# What Does This Helical Surface Want From a Binder?

One lysine stands out on this target. It lies in a helix beside two methionines, so a binder must satisfy a positive charge and a greasy surface in the same place.

The target is the carboxymuconolactone decarboxylase-like domain-containing protein from Cytophagales; the sequence shown may be one domain of it. The binder is a small protein of three helices. All structures here are modelled, and every effect on binding comes from a computed judgement of the interface, not from an experiment.

Target sequence: MRLNILKNGHTFLQKLQFRMIKKMMGEVPGPIAVMSYRRQFFGKHFAPWLNKTMRKMKHWTVGEVELMAAFVSKNNECQYCYGDHVEVAKNVYEEKLIMAIMEDINTADIDDKLKAILQFLQKLTVNPSTLTKDDIAPLREAGLSNEAIQEAVQVCGAFSVINRLADAFDFELSSRPAKVARFLFKNGYGMASVKG

Starting design: GREAEKKKFEEEMAADLKALQNLIDAALKELENADPNDKKERKEWKKAYKELKRNYKIAKKLFAKVIALEYGDGDNKDELEAEIVKLMQAL

Computed backbone of the complex, before any changes:
């Protein structure tokens, strides 16, 4: 009896939360649904950490962090995450620039720090076992501090987890991508967080 | 129509609040029926009752603010959205 009442209470609150999310975003995004299913781990630990990763960086703007998320997702071949984070990044950058970055980072017309870190993240994402100390030198030459590099690595780690979940559960592409992206841009990733 | 959509949404939220109230009433009944000498059982039911009551209050506020955001005429949509996010995180 007692455990069922607590479980049923969380179930009803979860349904209420999903109804509110669907009303505001037009749909319940797959990552939110999966994180809410495993509340004691994803909702309590991962979702708050993801929000800090995406919104509380010291050395990178929200737009730059969203570009990193889209770029890592493209390099992991996660269509769901790539599409969503391109749409979020469009709140800061022109689509033409985003696509140029995604097509060929080496020729993209962006500042040296962002280009260097994205080139590093490409190797970290695709060929991590081949990284050496020599891969750090271009980052330092572009003027990136150790903390800035660590922050970008954290984004890569977060999206490597989400990319695998999206692919494993075969998340459907958003039916209202601009609406979902505008909400995430304005409000961050804390909606799946669970207190306690 | 938009008015029919609003009414359907309000009815769904009222049903959710009713379900939460039923859980509150059940937790209170279990607390009242618990063995007075089983302090652990009584503590757990009291905690469940308090948590459910808190969640009911938050859900009621959340419902009202989502209605105001989606169907209201005001110019405070950004403020309402931010308040909704905070309420969602508090659940």
């Amino acid at each position: 009896m007692r455990l069922n009442i607590l479980k049923n209470g969380h179930t009803f609150l979860q349904k209420l939360q999903f109804r509110m999310i669907k009303k505001m975003m037009g749909e319940v995004p797959g990552p939110i649904a999966v994180m809410s299913y495993r509340r004691q781990f994803f909702g309590k630990h991962f979702a708050p950490w993801l929000n800090k990763t995406m919104r509380k960086m010291k050395h990178w703007t929200v737009g730059e962090v969203e570009l990193m998320a889209a770029f890592v997702s493209k390099n992991n071949e996660c269509q769901y995450c790539y599409g969503d984070h391109v749409e979020v990044a469009k709140n800061v950058y022109e689509e033409k620039l985003i696509m140029a970055i995604m097509e060929d980072i080496n020729t993209a017309d962006i500042d040296d720090k962002l280009k260097a870190i994205l080139q590093f993240l490409q190797k970290l994402t695709v060929n991590p076992s081949t990284l050496t100390k020599d891969d750090i030198a271009p980052l330092r030459e572009a003027g990136l501090s150790n903390e800035a590099i660590q922050e970008a690595v954290q984004v890569c780690g977060a999206f490597s987890v989400i990319n695998r979940l999206a692919d494993a559960f075969d998340f459907e592409l958003s039916s209202r991508p601009a609406k979902v992206a505008r909400f995430l841009f304005k409000n961050g990733y804390g909606m799946a967080s669970v207190k306690g | 129509g938009r008015e029919a959509e609003k009414k359907k949404f309000e009815e769904e939220m009222a049903a959710d609040l009713k379900a939460l109230q039923n859980l509150i009433d059940a937790a209170l009944k279990e607390l009242e029926n618990a063995d007075p000498n089983d302090k652990k059982e009584r503590k757990e039911w009291k905690k469940a009752y308090k948590e459910l009551k808190r969640n009911y209050k938050i859900a009621k506020k959340l419902f009202a603010k989502v209605i105001a955001l989606e169907y209201g005429d005001g110019d405070n949509k950004d403020e309402l959205e931010a308040e909704i996010v905070k309420l969602m995180q508090a659940l």

The lysine is target Lys23, and its neighbors are target Met20 and Met24. In the starting design, binder Glu5 forms a salt bridge with Lys23, Tyr71 hydrogen-bonds to it, and Phe9 and Glu70 pack against it. Nearby, binder Glu12 and Asp16 pair with target Arg19, Glu41 pairs with target Arg2, and Asp78 and Glu81 pair with target Lys186.

The starting design is the first reference. A design replaces the reference only if it is predicted to be better.

## 1. P36K and K77E

What happens when the loop residue Pro36 becomes lysine and Lys77, in helix 3, becomes glutamate?

Prediction: the pair is computed to be favorable, and this design becomes the reference. Neither position has a steady target contact before or after. Elsewhere, Asp16 now packs on target Leu16, and Val66 and Glu70 reach Met24, while Glu41 loses its salt bridge with Arg2. The contacts do not fully explain the gain. One possible reason is that a negative charge at 77 suits a helix facing target Lys186.

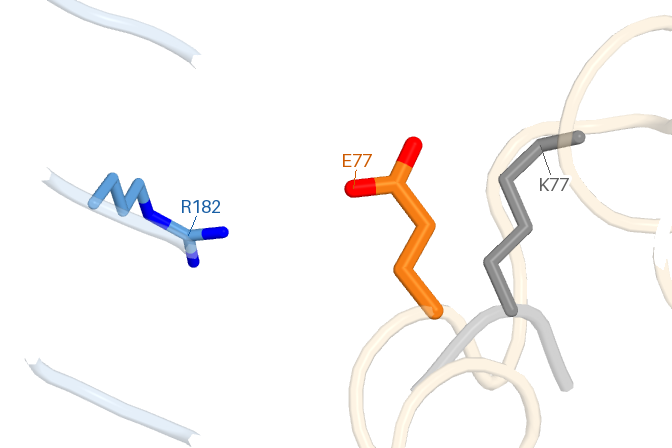
Close-up of K77E, with the old side chain gray, the new one orange and target Arg182 blue. The close-ups each come from a single predicted structure, whose polar contacts are dashed; some don't hold up in repeat predictions, and the text doesn't count them.

## 2. V85Y and L91Y

Can tyrosine replace both Val85, in helix 3, and Leu91, at the binder's C-terminal end?

Prediction: the double mutation is predicted to be very harmful, so the reference stays. Val85 had packed on target Phe183, Asn187 and Met191, and Leu91 on target Gln17. With both tyrosines in place, the model no longer settles on a trustworthy binding arrangement, so no new contacts can be read. Tyrosine is much larger than valine, and the added bulk may not fit at 85.

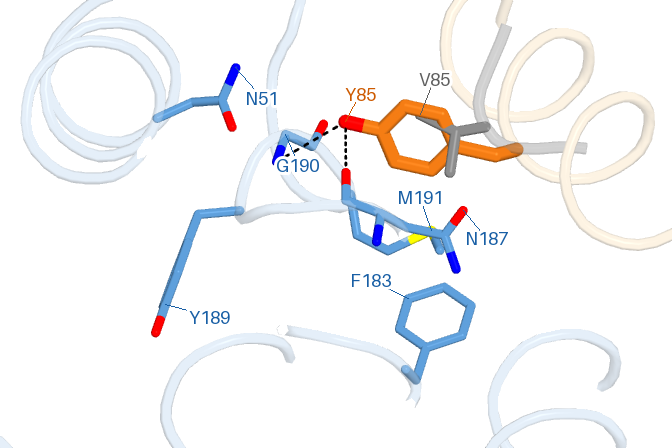
Close-up of V85Y, with target Asn51, Phe183, Asn187, Tyr189, Gly190 and Met191.

## 3. A59E and E81Q

How does the interface respond when Ala59, in helix 2, gains a charge and Glu81, in helix 3, loses one?

Prediction: this design is computed to be unfavorable, and the reference is kept. Ala59 had only grazed target Leu16; Glu59 packs on target Leu13. Glu81 had packed on Phe183 and hydrogen-bonded to Asn187, whereas Gln81 packs on Met24 instead. The whole binder shifts, and Phe9 trades Met20 and Lys23 for target Phe12 and Leu16. A charged side chain against leucine is probably a poor match.

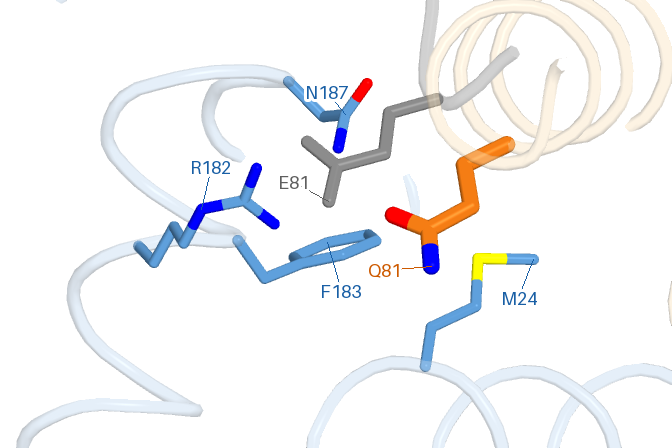
Close-up of E81Q, with target Met24, Arg182, Phe183 and Asn187.

## 4. D78W and A82H

What if two helix 3 residues, Asp78 and Ala82, become the aromatic residues tryptophan and histidine?

Prediction: the combination is predicted to be harmful, and the reference does not change. Asp78 had both packed on Lys186 and formed a salt bridge with it; Trp78 keeps only the packing. Residue 82 grazes Asn187 either way. New contacts appear elsewhere, including Glu44 with Arg2, but they do not rescue the design. The likely cost is the lost negative charge opposite Lys186.

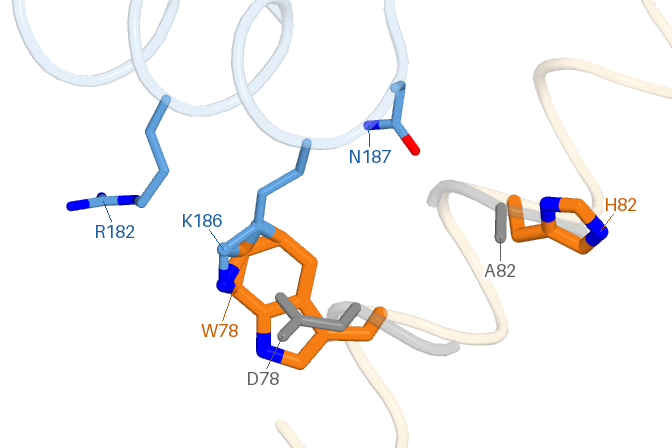
Close-up of D78W and A82H, with target Arg182, Lys186 and Asn187.

## 5. A19S and L23M

Both positions lie in helix 1. What do serine at 19 and methionine at 23 do?

Prediction: together they are computed to be favorable, and this design is the new reference. Ser19 keeps the packing of Ala19 on Phe12. Leu23 had no steady contact, while Met23 packs on target Gly9 and Phe12. Glu41 also regains its salt bridge with Arg2. Methionine's longer nonpolar chain may help it reach this surface, though the two mutations are not tested apart.

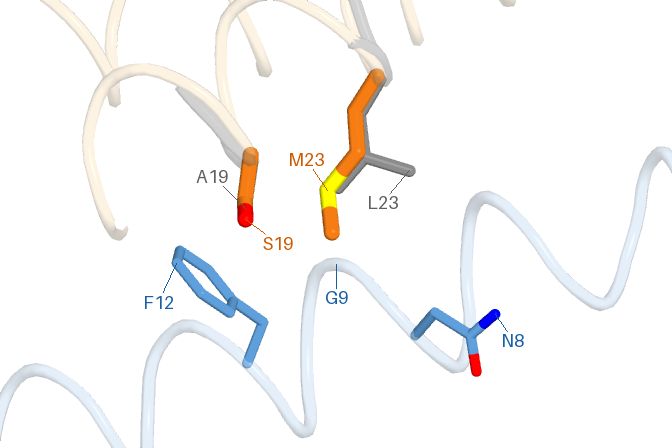
Close-up of L23M and A19S, with the old binder laid onto the new pose and target Asn8, Gly9 and Phe12.

## 6. E30R and I84M

Does the interface accept a reversed charge at Glu30, in helix 1, together with methionine for Ile84, in helix 3?

Prediction: no; the pair is predicted to be very harmful, and the reference remains. Glu30 had lightly touched target Met1, Arg2 and Ile5, but Arg30 makes no steady contact. Met84 still packs on Met24, as Ile84 did. Glu41 loses its salt bridge with Arg2, and Met13 and Val66 each lose a methionine contact. A positive charge at 30 may be repelled by Arg2.

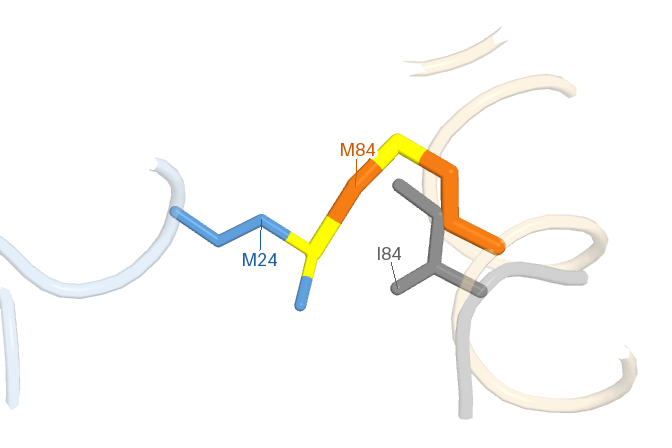
Close-up of I84M, with target Met24.

## 7. L52M and L69S

In helix 2, what follows from changing Leu52 to methionine and Leu69 to serine?

Prediction: this design is computed to be strongly unfavorable, leaving the reference in place. Met52 actually gains packing on Ile5, which Leu52 had only skimmed. Leu69 had packed on Met24, and Ser69 has no steady contact. Glu12 and Glu41 also lose packing on Arg19 and Arg2. Serine is probably too small and polar to replace leucine beside Met24.

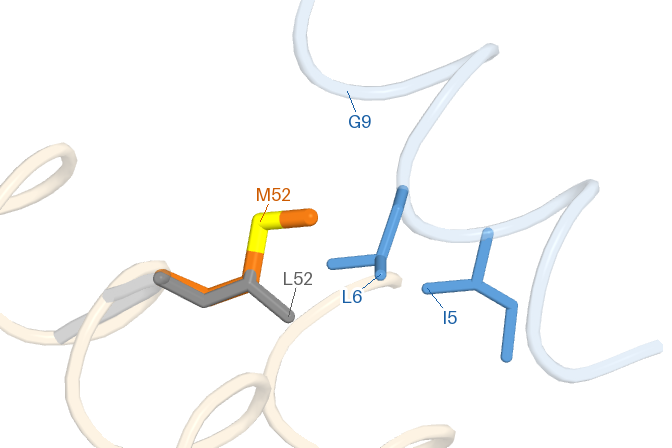
Close-up of L52M, with target Ile5, Leu6 and Gly9.

## 8. E12P and E41S

Two glutamates change here: Glu12, in helix 1, to proline and Glu41, in helix 2, to serine. Are their charges needed?

Prediction: losing both is predicted to be very harmful, and the reference stands. Glu12 had packed on and paired with Arg19, which Pro12 only grazes. Glu41 had done the same with Arg2, and Ser41 has no steady contact. Phe9 also loses Arg19 and Met20, and Glu5 its salt bridge with Lys23. The missing charge opposite Arg19 is a likely contributor, but the pair does not isolate it.

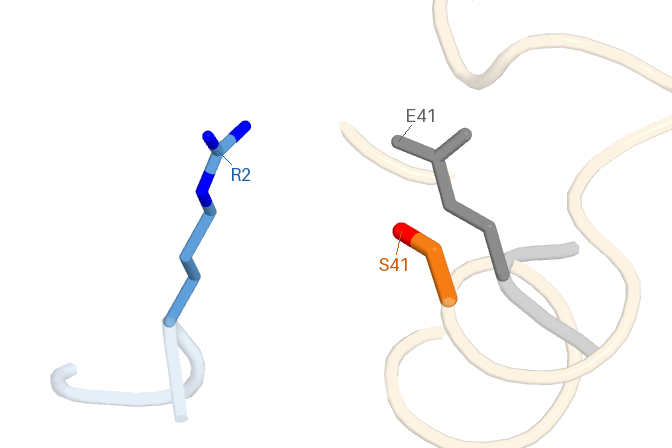
Close-up of E41S, with target Arg2.

## 9. E12T and E30I

Can uncharged side chains serve in helix 1, with threonine at 12 and isoleucine at 30?

Prediction: the two mutations are computed to be strongly unfavorable, and the reference is unchanged. Thr12 still packs on Arg19 but has no salt bridge with it. Ile30 gains packing on Arg2. Meanwhile Glu5 loses its salt bridge with Lys23, Phe9 its packing on Arg19, and Met13 its packing on Met20. Threonine has no charge to offer Arg19, which probably matters more than the contact it keeps.

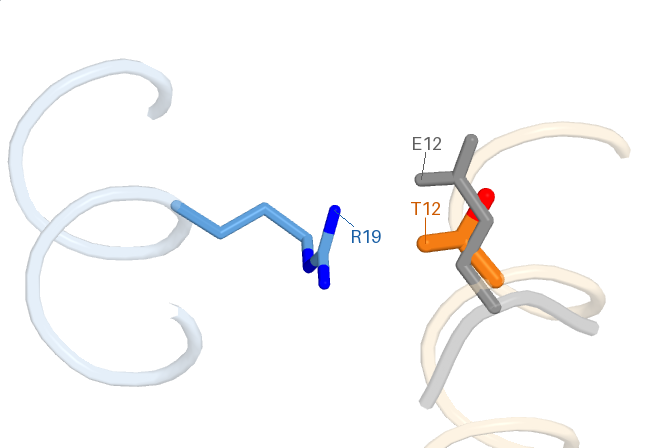
Close-up of E12T, with target Arg19.

## 10. M13F and K86N

What does an aromatic ring at Met13, in helix 1, do alongside asparagine at Lys86, in helix 3?

Prediction: this design is predicted to be helpful and becomes the reference. Met13 had packed on Met20; Phe13 packs on both Leu16 and Met20. Lys86 had no steady contact, and Asn86 just touches target Lys195. Tyr71 adds packing on Lys23, although Glu5 loses its salt bridge there. The larger nonpolar ring at 13 probably suits this greasy patch, but K86N may contribute too.

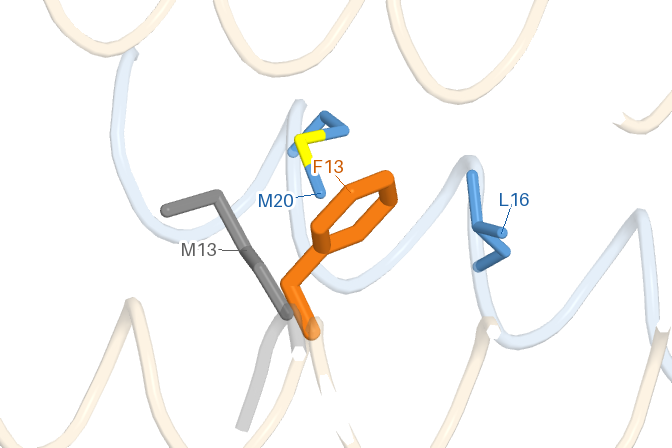
Close-up of M13F, with target Leu16 and Met20.

## 11. N55Q and M88F

How does the design fare with a longer side chain at Asn55, in helix 2, and a ring at Met88, in helix 3?

Prediction: the pair is computed to be unfavorable, so the reference is retained. Gln55 packs on Leu13 just as Asn55 did. Phe88 keeps the packing on Gln17, Ile21 and Met191, but the backbone hydrogen bond from 88 to Gln17 is gone. Glu77 gains a salt bridge with Lys186, which does not make up the difference. The rigid ring may fit less easily here than flexible methionine.

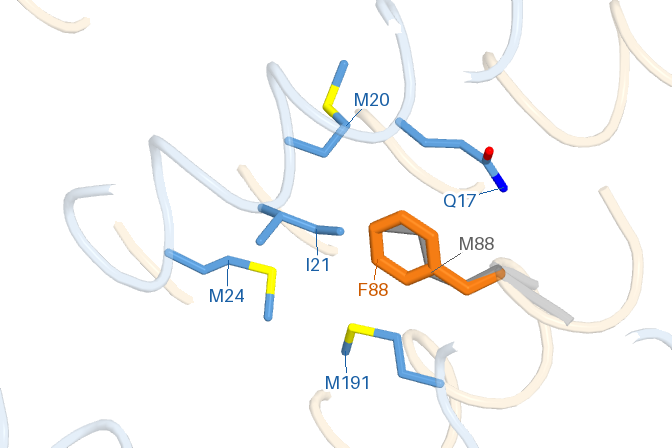
Close-up of M88F, with target Gln17, Met20, Ile21, Met24 and Met191.

## 12. F9L and V66I

Both mutations swap one nonpolar residue for another: Phe9, in helix 1, to leucine and Val66, in helix 2, to isoleucine. Are they interchangeable?

Prediction: evidently not, as the combination is predicted to be very harmful and the reference holds. Phe9 had packed on Arg19, Met20 and Lys23, and Val66 on Met20, Lys23 and Met24. The model loses confidence in how the new design sits, so its contacts cannot be compared. Leucine lacks the aromatic ring that can interact well with positive charges, which may be part of the cost.

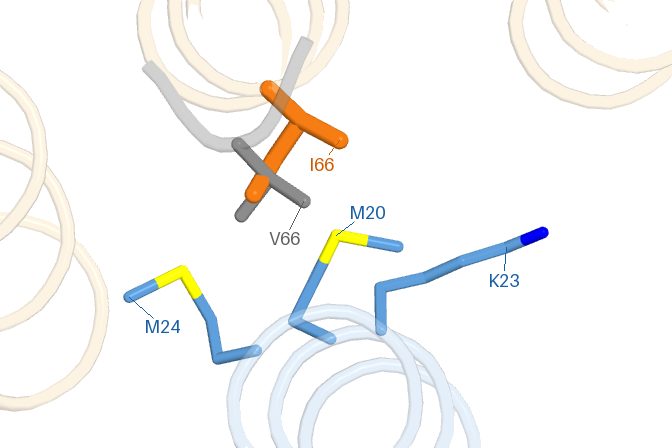
Close-up of V66I, with target Met20, Lys23 and Met24.

## 13. E5R and D16E

In helix 1, Glu5 changes to arginine while Asp16 becomes the longer acid, glutamate. Does the interface notice?

Prediction: it does; this design is computed to be strongly unfavorable, and the reference stays. Glu5 had merely touched Lys23, and Arg5 has no steady contact. Asp16 had packed on Phe12 and Leu16 and paired with Arg19; Glu16 keeps only Phe12. Ser19 and Met23 both lose Phe12. Since D16E preserves the charge, side-chain size probably matters at 16, though E5R may also do damage.

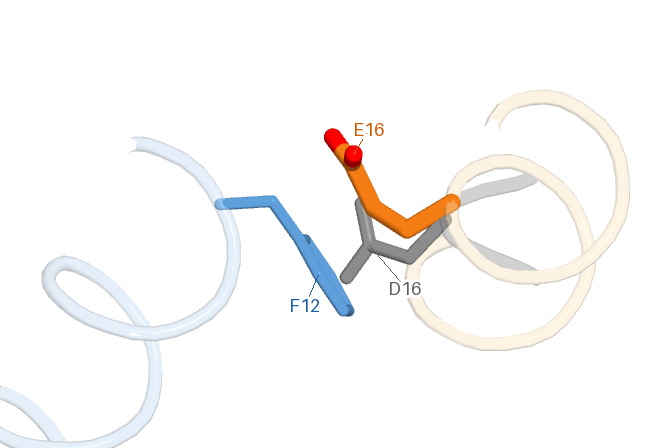
Close-up of D16E, with the old binder laid onto the new pose and target Phe12.

## 14. E41Q and Q89E

What if a negative charge is removed at Glu41, in helix 2, and one is added at Gln89, in helix 3?

Prediction: the exchange is predicted to be harmless, about level with the reference, which is not replaced. Gln41 loses the packing and salt bridge with Arg2. Glu89 still packs on Gly190 and keeps a backbone hydrogen bond to Lys195, but loses its side chain's hydrogen bond to the Gly190 backbone and its packing on Ser193 and Lys195. The contacts alone do not explain why these losses cost so little.

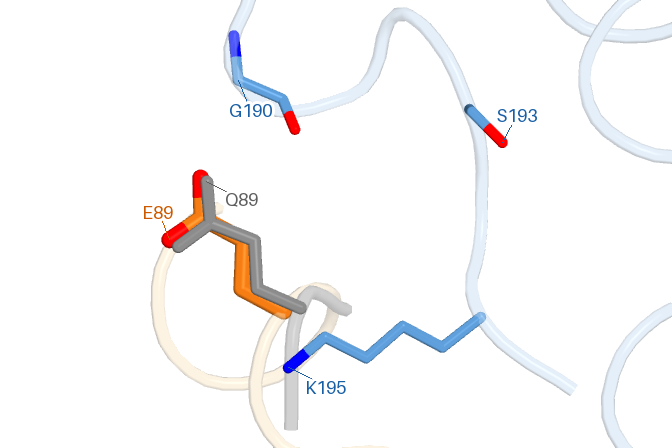
Close-up of Q89E, with target Gly190, Ser193 and Lys195.

## 15. N55M and V66H

Helix 2 changes twice, with methionine at Asn55 and histidine at Val66. What is the combined effect?

Prediction: it is computed to be strongly unfavorable, and the reference carries on. Met55 widens its packing from Leu13 to Gly9, His10 and Leu13. His66 packs on Arg19 and Met20, giving up Lys23 and Met24. Phe9 also loses Met20 and Lys23. Histidine is more polar than valine, probably a drawback beside the methionines.

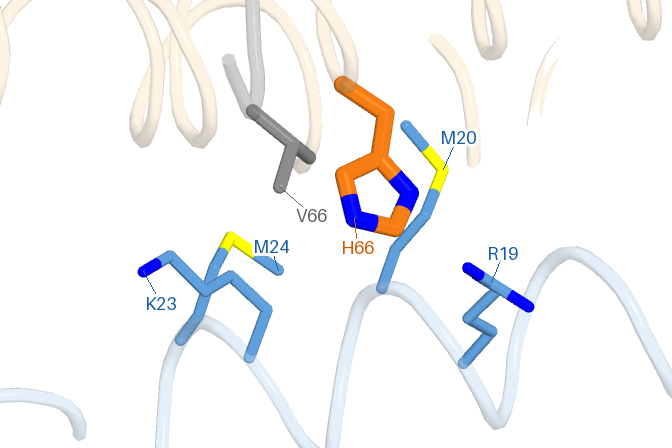
Close-up of V66H, with target Arg19, Met20, Lys23 and Met24.

## 16. Y71W and D78N

Finally, can tryptophan stand in for Tyr71, in helix 2, and asparagine for Asp78, in helix 3?

Prediction: the pair is predicted to be very harmful, and the reference is kept. Tyr71 had packed on and hydrogen-bonded to Lys23, while Asp78 had formed a salt bridge with Lys186. The new design has no reliable modelled placement, so the fate of those contacts is unknown. Asparagine carries no charge to pair with Lys186, a plausible part of the loss.

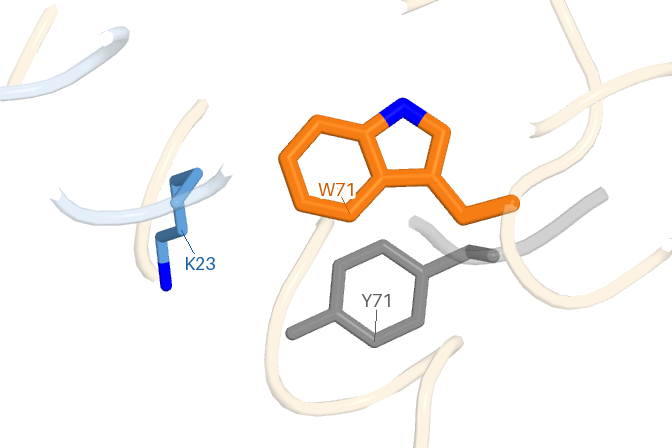
Close-up of Y71W, with target Lys23.

## The overall best design

The best design is the one from section 10. It carries P36K, K77E, A19S, L23M, M13F and K86N, and is predicted to be far better than the starting design.

Final design: GREAEKKKFEEEFAADLKSLQNMIDAALKELENADKNDKKERKEWKKAYKELKRNYKIAKKLFAKVIALEYGDGDNEDELEAEIVNLMQAL

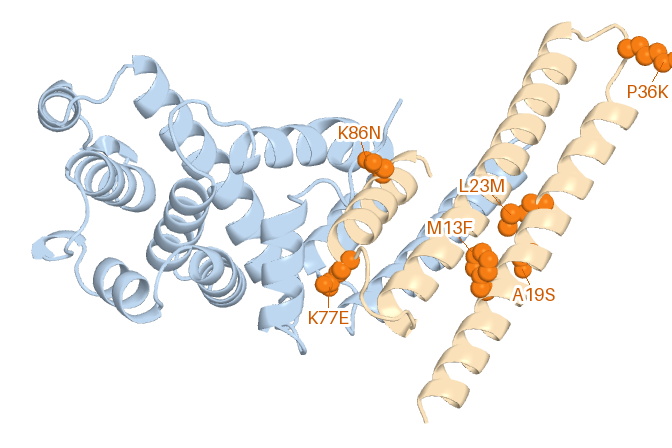
The whole final complex, with the target pale blue, the binder pale orange and the side chains that differ from the start as orange spheres.

## What this target wants from a binder

The predictions favor a nonpolar core around target Met20 and Met24, ringed by acids that answer the target's positive charges. Most mutations were tested in pairs, so these lessons are tendencies.

For the core, the predictions favor phenylalanine at 9 and 13, valine at 66 and leucine at 69. Position 66 looks demanding: both isoleucine and histidine appear in strongly unfavorable designs. Methionine at 23 suits the patch around Gly9 and Phe12, beside a small residue at 19. On helix 3, valine at 85 and methionine at 88 look better than larger or more rigid aromatic residues.

For the charges, glutamate at 12 and aspartate at 16 answer Arg19, and aspartate at 78 answers Lys186. Replacements at all three fare worse, even the acid-for-acid change at 16. Glutamate at 81 also seems worth keeping, as does Tyr71, which meets Lys23 with both a ring and a hydrogen bond. Positions 41 and 89 seem more forgiving, since E41Q with Q89E changes little, although E41S appears in a much poorer pair.

What to avoid, on these predictions, is uncharged residues opposite Arg19 and Lys186, small polar ones beside Met24, and added positive charge near Arg2 or Lys23. A new contact is no guarantee either: several designs gain packing and are still predicted to bind less well.